The target was a bacterial methylated-DNA--[protein]-cysteine S-methyltransferase, a repair protein that transfers a methyl group from damaged DNA to one of its own cysteines.

Target sequence: MILNFVERYLFSSKWLSLEVVWSGGRAVRINLNPKKGNHASNPPEEVSSFFKQLESYLEGNRVNFKLPLDFSKASGFGIKVLEVLGRTDCGETLSYAELAERAGYPKAARAVGRIMAKNPFPIVIPCHRVIGKKGGLAGFAGGIELKKRLLEHESGMTKRL

Starting minibinder, 63 residues: SDEELDRALEEAYSVYDETDDPEELAERAKAVKAISPEDLEDFLESVGEKNPELAEKVRKLMQ

Folding the sequences together gives this model.
């Protein structure tokens, strides 16, 4: 029996910290605000490149993150919702109902909200861009303050156009 | 439970994508109904937006 080696790679900055949980040549999870320790050095090319993209993003540049993701634990419904969300741009926001409609499930905002709460790849799949009808920011894995900061950061990119 | 509802919804919407068979849709809809009548109505409305006749057949099979 061959077991996949699991490695955890840390990205740290002034206001964004995350770890990439890596196995079998793909990210199996991204965790925001991870505990220190137990992180490997010398990330593979795909993770190093993603970290360079994160640096560029934090500098105010629009970035399409390219990290191989392992969707093997997601349903077809979940994958479709996450893929539609992954195609949104910096500065874009949408309601749960709009995401549901774009994903092909026009009345499924409640079910889509459940998928957003379990998003295994925050930042790369930008669940921070999904907001409640009255602008509510609940339901983000990194907490409301990080969600607000990500949205403000991305809004600043749009205004420079 | 939350995990049971998540599984029921994921299965229902996956079947919704794969088939227009009203009996398969009704089977998944019954699983959702047992946990969340509100999510059942959302599901049936989604079916109806796609195909109103199919939604009516599914509703009848659930009676």
């Amino acid at each position: 029996m061959i077991l996949n080696f699991v490695e955890r790679y840390l990205f740290s900055s002034k206001w964004l910290s995350l770890e990439v949980v890596w196995s079998g040549g793909r990210a199996v999870r991204i965790n925001l605000n991870p505990k220190k320790g137990n992180h490997a050095s010398n990330p593979p090319e795909e993770v190093s490149s993603f970290f360079k993209q994160l640096e560029s993003y934090l500098e105010g540049n629009r970035v399409n993150f390219k990290l191989p993701l392992d969707f093997s634990k997601a349903s077809g419904f979940g994958i479709k919702v996450l893929e539609v969300l992954g195609r949104t741009d910096c500065g874009e926001t949408l309601s749960y109902a709009e995401l549901a409609e774009r994903a092909g499930y026009p009345k499924a905002a409640r079910a889509v909200g459940r998928i957003m709460a379990k998003n295994p790849f925050p930042i790369v799949i930008p669940c921070h861009r999904v907001i409640g009808k009255k602008g509510g920011l609940a339901g983000f894995a990194g907490g409301i303050e990080l969600k607000k900061r990500l949205l403000e950061h991305e809004s600043g990119m749009t205004k420079r156009l | 439970s939350d995990e049971e509802l998540d599984r029921a919804l994921e299965e229902a919407y996956s079947v919704y994508d794969e088939t227009d068979d009203p009996e398969e849709l009704a089977e998944r809809a019954k699983a959702v109904k047992a946990i969340s009548p509100e999510d059942l109505e959302d599901f049936l409305e989604s079916v109806g937006e796609k195909n109103p006749e199919l939604a009516e057949k599914v509703r009848k099979l659930m009676q």

The site combined helical surfaces around Phe77 and Arg110 to Lys118 with the loop from Gly104 to Ala108. It was rich in positive charge, from Lys80, Lys107, Arg110, Arg114 and Lys118, with nonpolar surface at Phe77, Tyr105, Pro106 and Ala111. The binder met it with its first and third helices. All structures and binding effects here were computed, and would need experiments to confirm them.

## Variant 1: Glu10 and Glu45

With glycine in place of Glu10 and asparagine in place of Glu45, the binder was predicted to bind more tightly and became the running best. On the first helix, Glu10 had rested against target Ser75, whereas glycine only grazed Ser75 and Phe77. On the third, Asn45 kept the contact with target Lys107. Binder Asp2 gained a salt bridge to target Lys118 and binder Glu38 reached target Arg110, while binder Ser14 lost its hydrogen bond to the Phe77 backbone. Neither edit was tested alone.

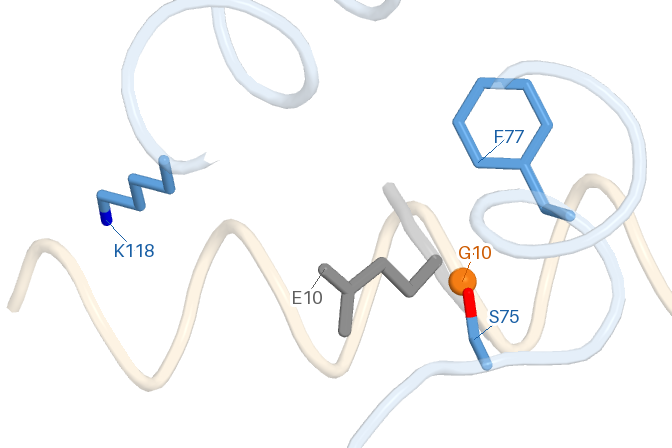
Glycine in place of Glu10 near target Ser75, Phe77 and Lys118, with the old side chain gray, the new residue orange and target residues blue. Throughout, dashed lines are the polar contacts of just the one model drawn; the text goes by what most predictions agree on, which may be fewer bonds.

## Variant 2: Glu38 and Ser46

Tryptophan in place of Glu38 and proline in place of Ser46 brought a large predicted loss. Glu38 had formed a salt bridge with target Arg110, and Ser46 a hydrogen bond to the backbone of target Lys107. The variant could not be placed reliably on the target. Proline may have distorted the third helix, though the lost charge could also have mattered.

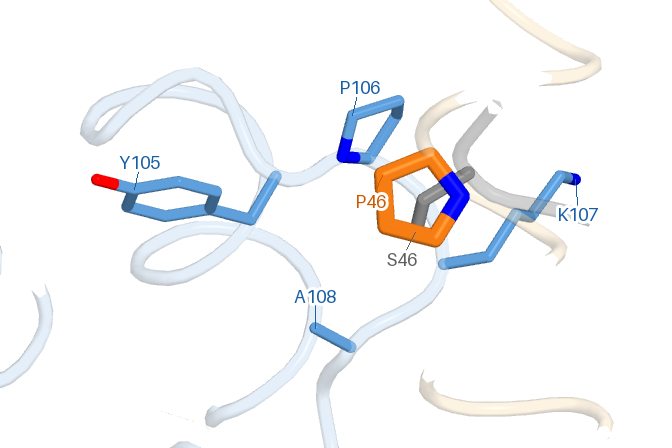
Proline in place of Ser46, overlaid on the earlier pose beside target Tyr105 to Ala108.

## Variant 3: Leu5

Glutamate in place of Leu5 was predicted to weaken binding greatly. This first-helix leucine had lain against target Arg114, and glutamate made a salt bridge with it instead, as did binder Asp39. However, binder Asp2 and Asp6 lost their bridges to that arginine, and Asp2 also lost its backbone hydrogen bond. The new charge apparently displaced a more favorable arrangement.

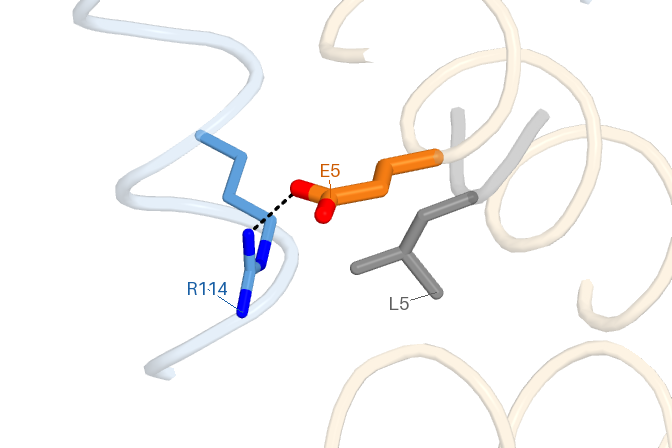
Glutamate in place of Leu5, with target Arg114.

## Variant 4: Tyr13

Serine in place of Tyr13 made a far poorer predicted binder. From the first helix, the tyrosine had spanned target Phe77, Tyr105 and Ala108. No dependable complex emerged with serine, which was probably too small and polar to cover that patch.

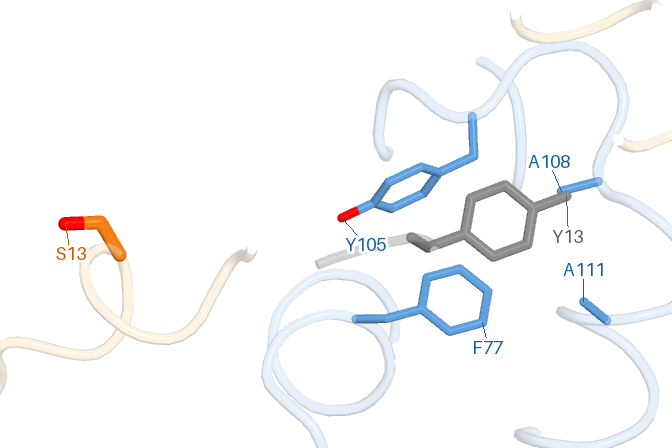
Serine in place of Tyr13, overlaid on the earlier pose with target Phe77, Tyr105, Ala108 and Ala111.

## Variant 5: Thr19

With glycine in place of Thr19, the design was predicted to bind much worse, and its position on the target became uncertain. This loop threonine had made no stable target contact, so contacts did not explain the result. Glycine may have loosened the binder's own fold.

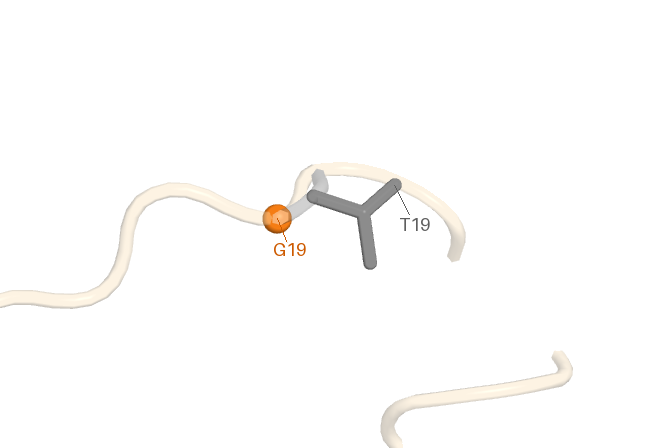
Glycine in place of Thr19, overlaid on the earlier pose with no target residue close enough to draw.

## Variant 6: Asp6

Tyrosine in place of Asp6 gave a large predicted loss. The first-helix aspartate had formed salt bridges with target Arg114 and Lys118, whereas the neutral ring lay against Ile115 and Lys118. Binder Asp2 also lost its links to both basic residues. New salt bridges from binder Glu3 and Asp39, and a restored Ser14 hydrogen bond, apparently could not compensate.

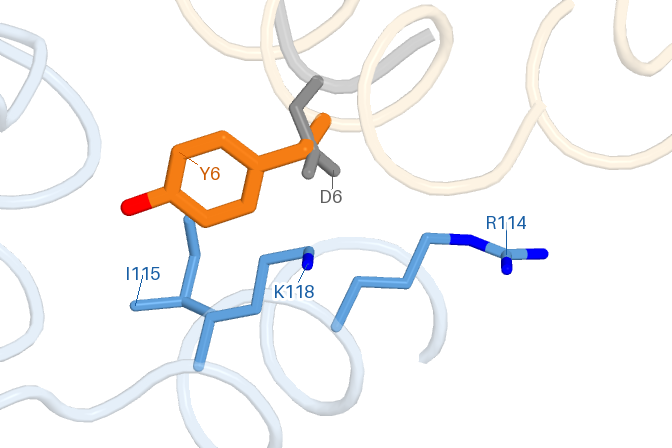
Tyrosine in place of Asp6, with target Arg114, Ile115 and Lys118.

## Variant 7: Leu9 and Asp42

The variant with tyrosine in place of Leu9 and glutamate in place of Asp42 was predicted to bind far more weakly. Leu9 had sat against target Ala111, and Asp42 had paired with target Arg110. With no reliable pose to inspect, crowding by the ring and poor placement of the longer acid both remained plausible causes.

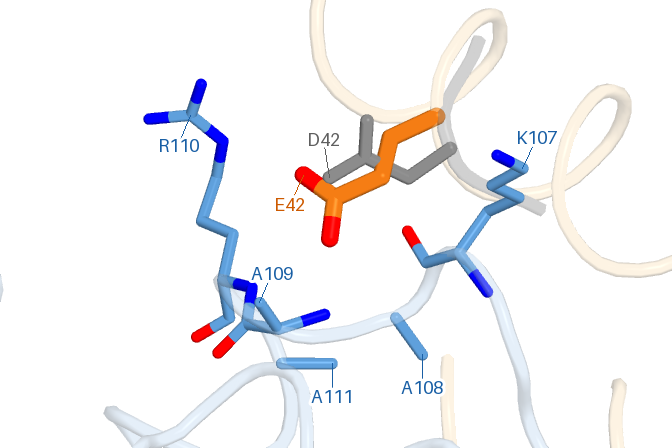
Glutamate in place of Asp42, overlaid on the earlier pose beside target Lys107 to Ala111.

## Variant 8: Asp6 and Leu9

Glutamate in place of Asp6 and phenylalanine in place of Leu9 were predicted to weaken binding sharply, leaving no well-defined complex. Glutamate kept the charge facing target Arg114 and Lys118, and phenylalanine kept a nonpolar group for target Ala111. This suggested that shape mattered at one or both positions.

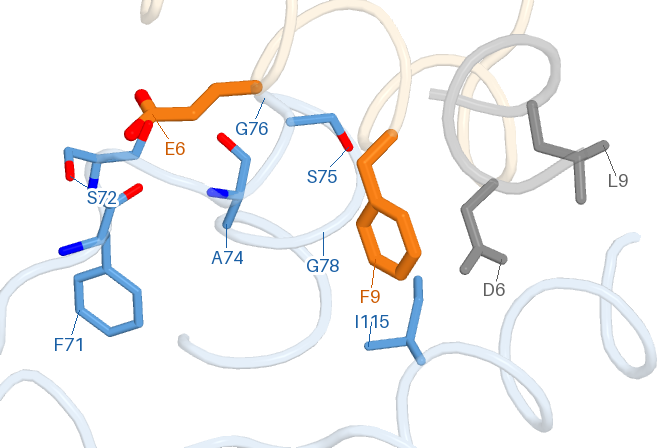
Phenylalanine in place of Leu9 and glutamate in place of Asp6, overlaid on the earlier pose with target residues including Phe71, Ser75 and Ile115.

## Variant 9: Glu24

Lysine in place of Glu24 yielded a predicted gain and joined Gly10 and Asn45 in the running best. Neither side chain at this second-helix position touched the target consistently, so the interface offered no explanation. An effect on charge balance within the acidic binder was one possibility.

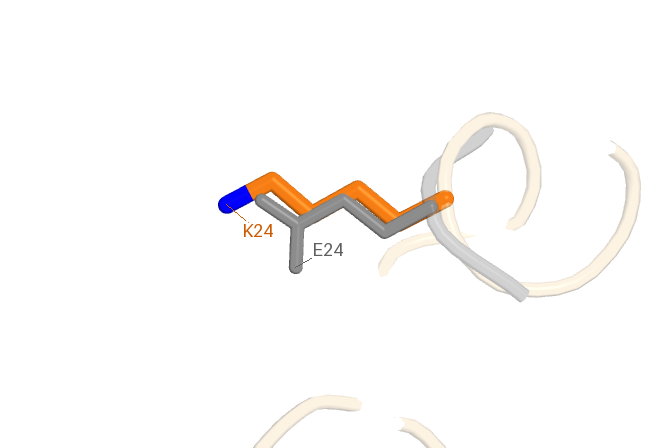
Lysine in place of Glu24, with no target residue close enough to draw.

## Variant 10: Leu9 and Glu49

Tyrosine in place of Leu9, now with alanine in place of Glu49, produced a much poorer predicted binder with no trustworthy pose. On the third helix, Glu49 had lain against target Pro106 and Lys107 and formed a salt bridge with the lysine. Alanine could not supply that charge, and tyrosine may have fitted poorly against target Ala111.

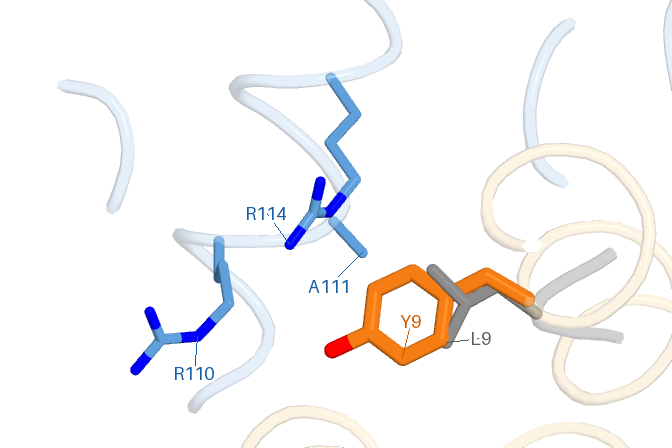
Tyrosine in place of Leu9, with target Arg110, Ala111 and Arg114.

## Variant 11: Asp39 and Glu49

With phenylalanine in place of both Asp39 and Glu49, the binder was predicted to bind worse. Phe39 touched target Arg114 as well as Arg110, Phe49 stayed against target Pro106 and Lys107, and binder Glu38 added a backbone hydrogen bond to Arg110. However, the salt bridges from binder Glu49 to Lys107 and binder Asp2 to Lys118 disappeared. Aromatic contact seemed a poor exchange for charge pairing here.

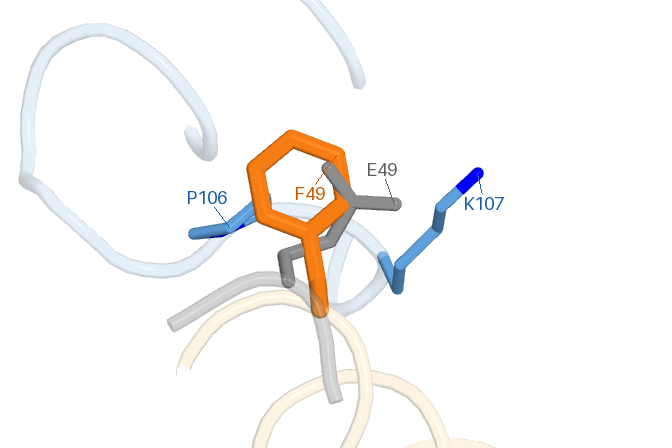
Phenylalanine in place of Glu49, with target Pro106 and Lys107.

## Variant 12: Leu9 and Gly10

Tryptophan in place of Leu9 and phenylalanine in place of Gly10 caused a large predicted loss, with no convincing bound arrangement. Leucine had met target Ala111, while glycine had only brushed target Ser75 and Phe77. Either bulky ring, or both, might have held the first helix away from the surface.

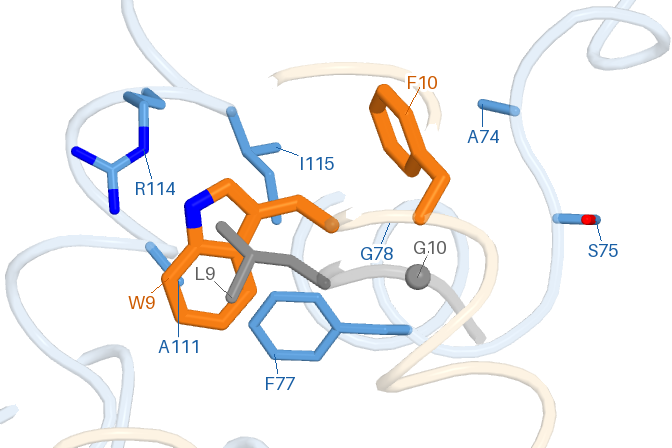
Phenylalanine in place of Gly10 and tryptophan in place of Leu9, with target residues including Ser75, Phe77, Ala111 and Arg114.

## Variant 13: Ser14 and Ser46

Aspartate in place of Ser14 and threonine in place of Ser46 were predicted to strengthen binding, and both entered the running best. Ser14 had scarcely reached target Gly76 and Phe77, but aspartate hydrogen-bonded to both backbones and rested against Gly76. These residues began a target helix, where exposed backbone amides generally suit a carboxylate. Thr46 kept the hydrogen bond to the target Lys107 backbone and added contact with Tyr105 and Pro106, plausibly through its extra methyl group. Either edit, or both, could have supplied the gain.

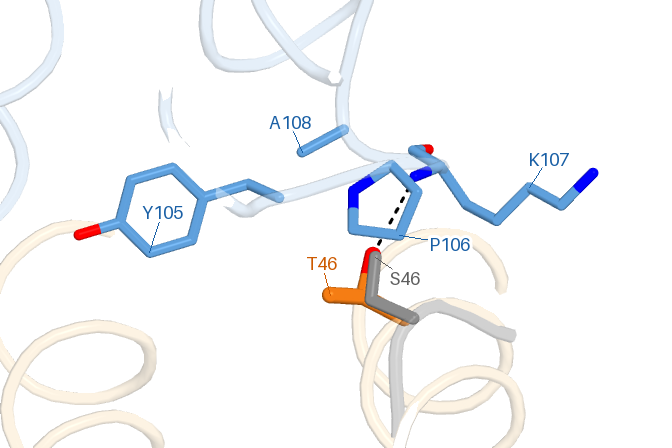
Threonine in place of Ser46, with target Tyr105 to Ala108.

## Variant 14: Asp39

Glutamate in place of Asp39 left predicted binding about the same and was not kept. The longer third-helix acid still lay against target Arg110 and also reached Ala111, with no evident benefit.

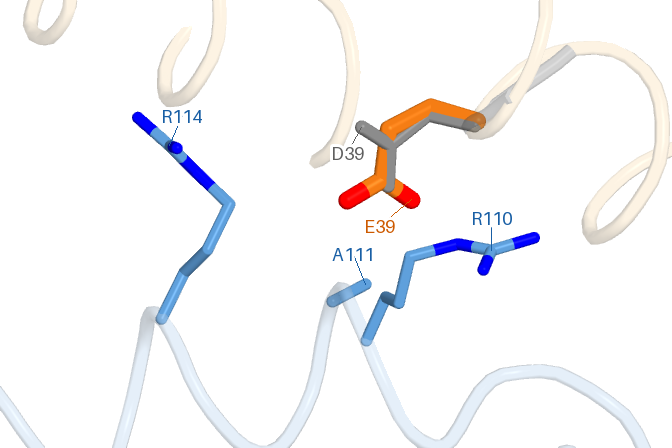
Glutamate in place of Asp39, with target Arg110, Ala111 and Arg114.

## Variant 15: Asp39 and Thr46

Combining glutamate in place of Asp39 with aspartate in place of Thr46 gave a far poorer predicted binder. Since Glu39 alone had been neutral, the loss pointed to Asp46. It touched target Tyr105 and Lys107 and hydrogen-bonded to the Lys107 and Ala108 backbones, but no longer touched Pro106. Binder Glu49 also regained its salt bridge to Lys107. The cost of partly burying a charge against the loop may have outweighed the added bonds.

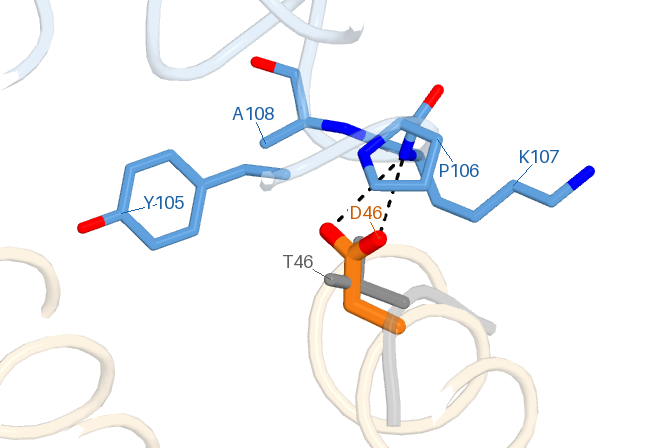
Aspartate in place of Thr46, with target Tyr105 to Ala108.

## Variant 16: Leu9

With glycine in place of Leu9, the design was predicted to bind far more weakly and had no dependable pose. The edit removed the side chain that had covered target Ala111, and may also have destabilized the first helix.

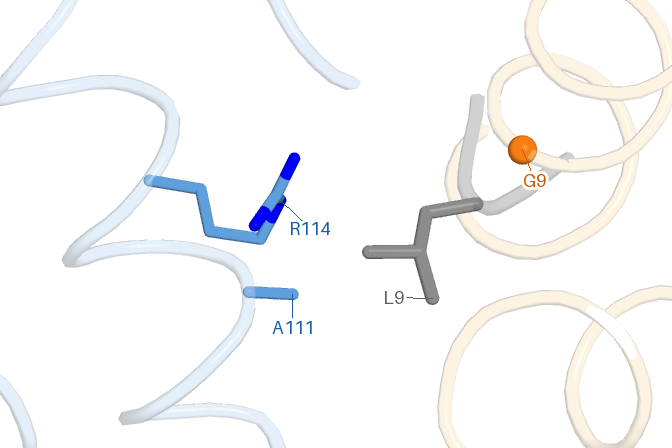
Glycine in place of Leu9, overlaid on the earlier pose with target Ala111 and Arg114.

## What the predictions favored

Variant 13 was the overall best, with a confidently modelled interface and much tighter predicted binding than the start. It carried the new residues Gly10, Asp14, Lys24, Asn45 and Thr46.

Final sequence: SDEELDRALGEAYDVYDETDDPEKLAERAKAVKAISPEDLEDFLNTVGEKNPELAEKVRKLMQ

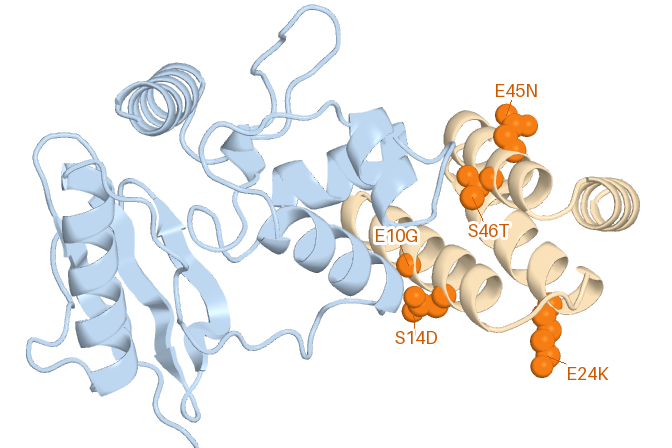
The final complex, with the target pale blue, the binder pale orange and side chains that differ from the start as orange spheres.

On the binder's first helix, the predictions favored well-fitted nonpolar contacts: Leu5 against target Arg114, Leu9 against Ala111, and Tyr13 across Phe77, Tyr105 and Ala108. Short acids flanked them, with binder Asp2 and Asp6 pairing with target Arg114 and Lys118, and binder Asp14 meeting the Gly76 and Phe77 backbones. Binder Tyr16 and Asp17 contacted target Tyr105, and Asp17 also paired with Lys80, though neither was varied.

On the third helix, the favored design placed Asp39 and Asp42 at target Arg110, with glutamate tolerated at 39. Binder Asn45, Glu49 and the small, neutral Thr46 lined the target loop around Lys107.

The predictions argued against shrinking binder Leu9 or Tyr13, putting an acid at 5 or 46, tyrosine at 6 or glycine at 19. Aromatics at 9 always accompanied large predicted losses, although only in paired edits. Despite the site's positive charge, added acids were no general route to tighter predicted binding, and their placement appeared to matter more than their number.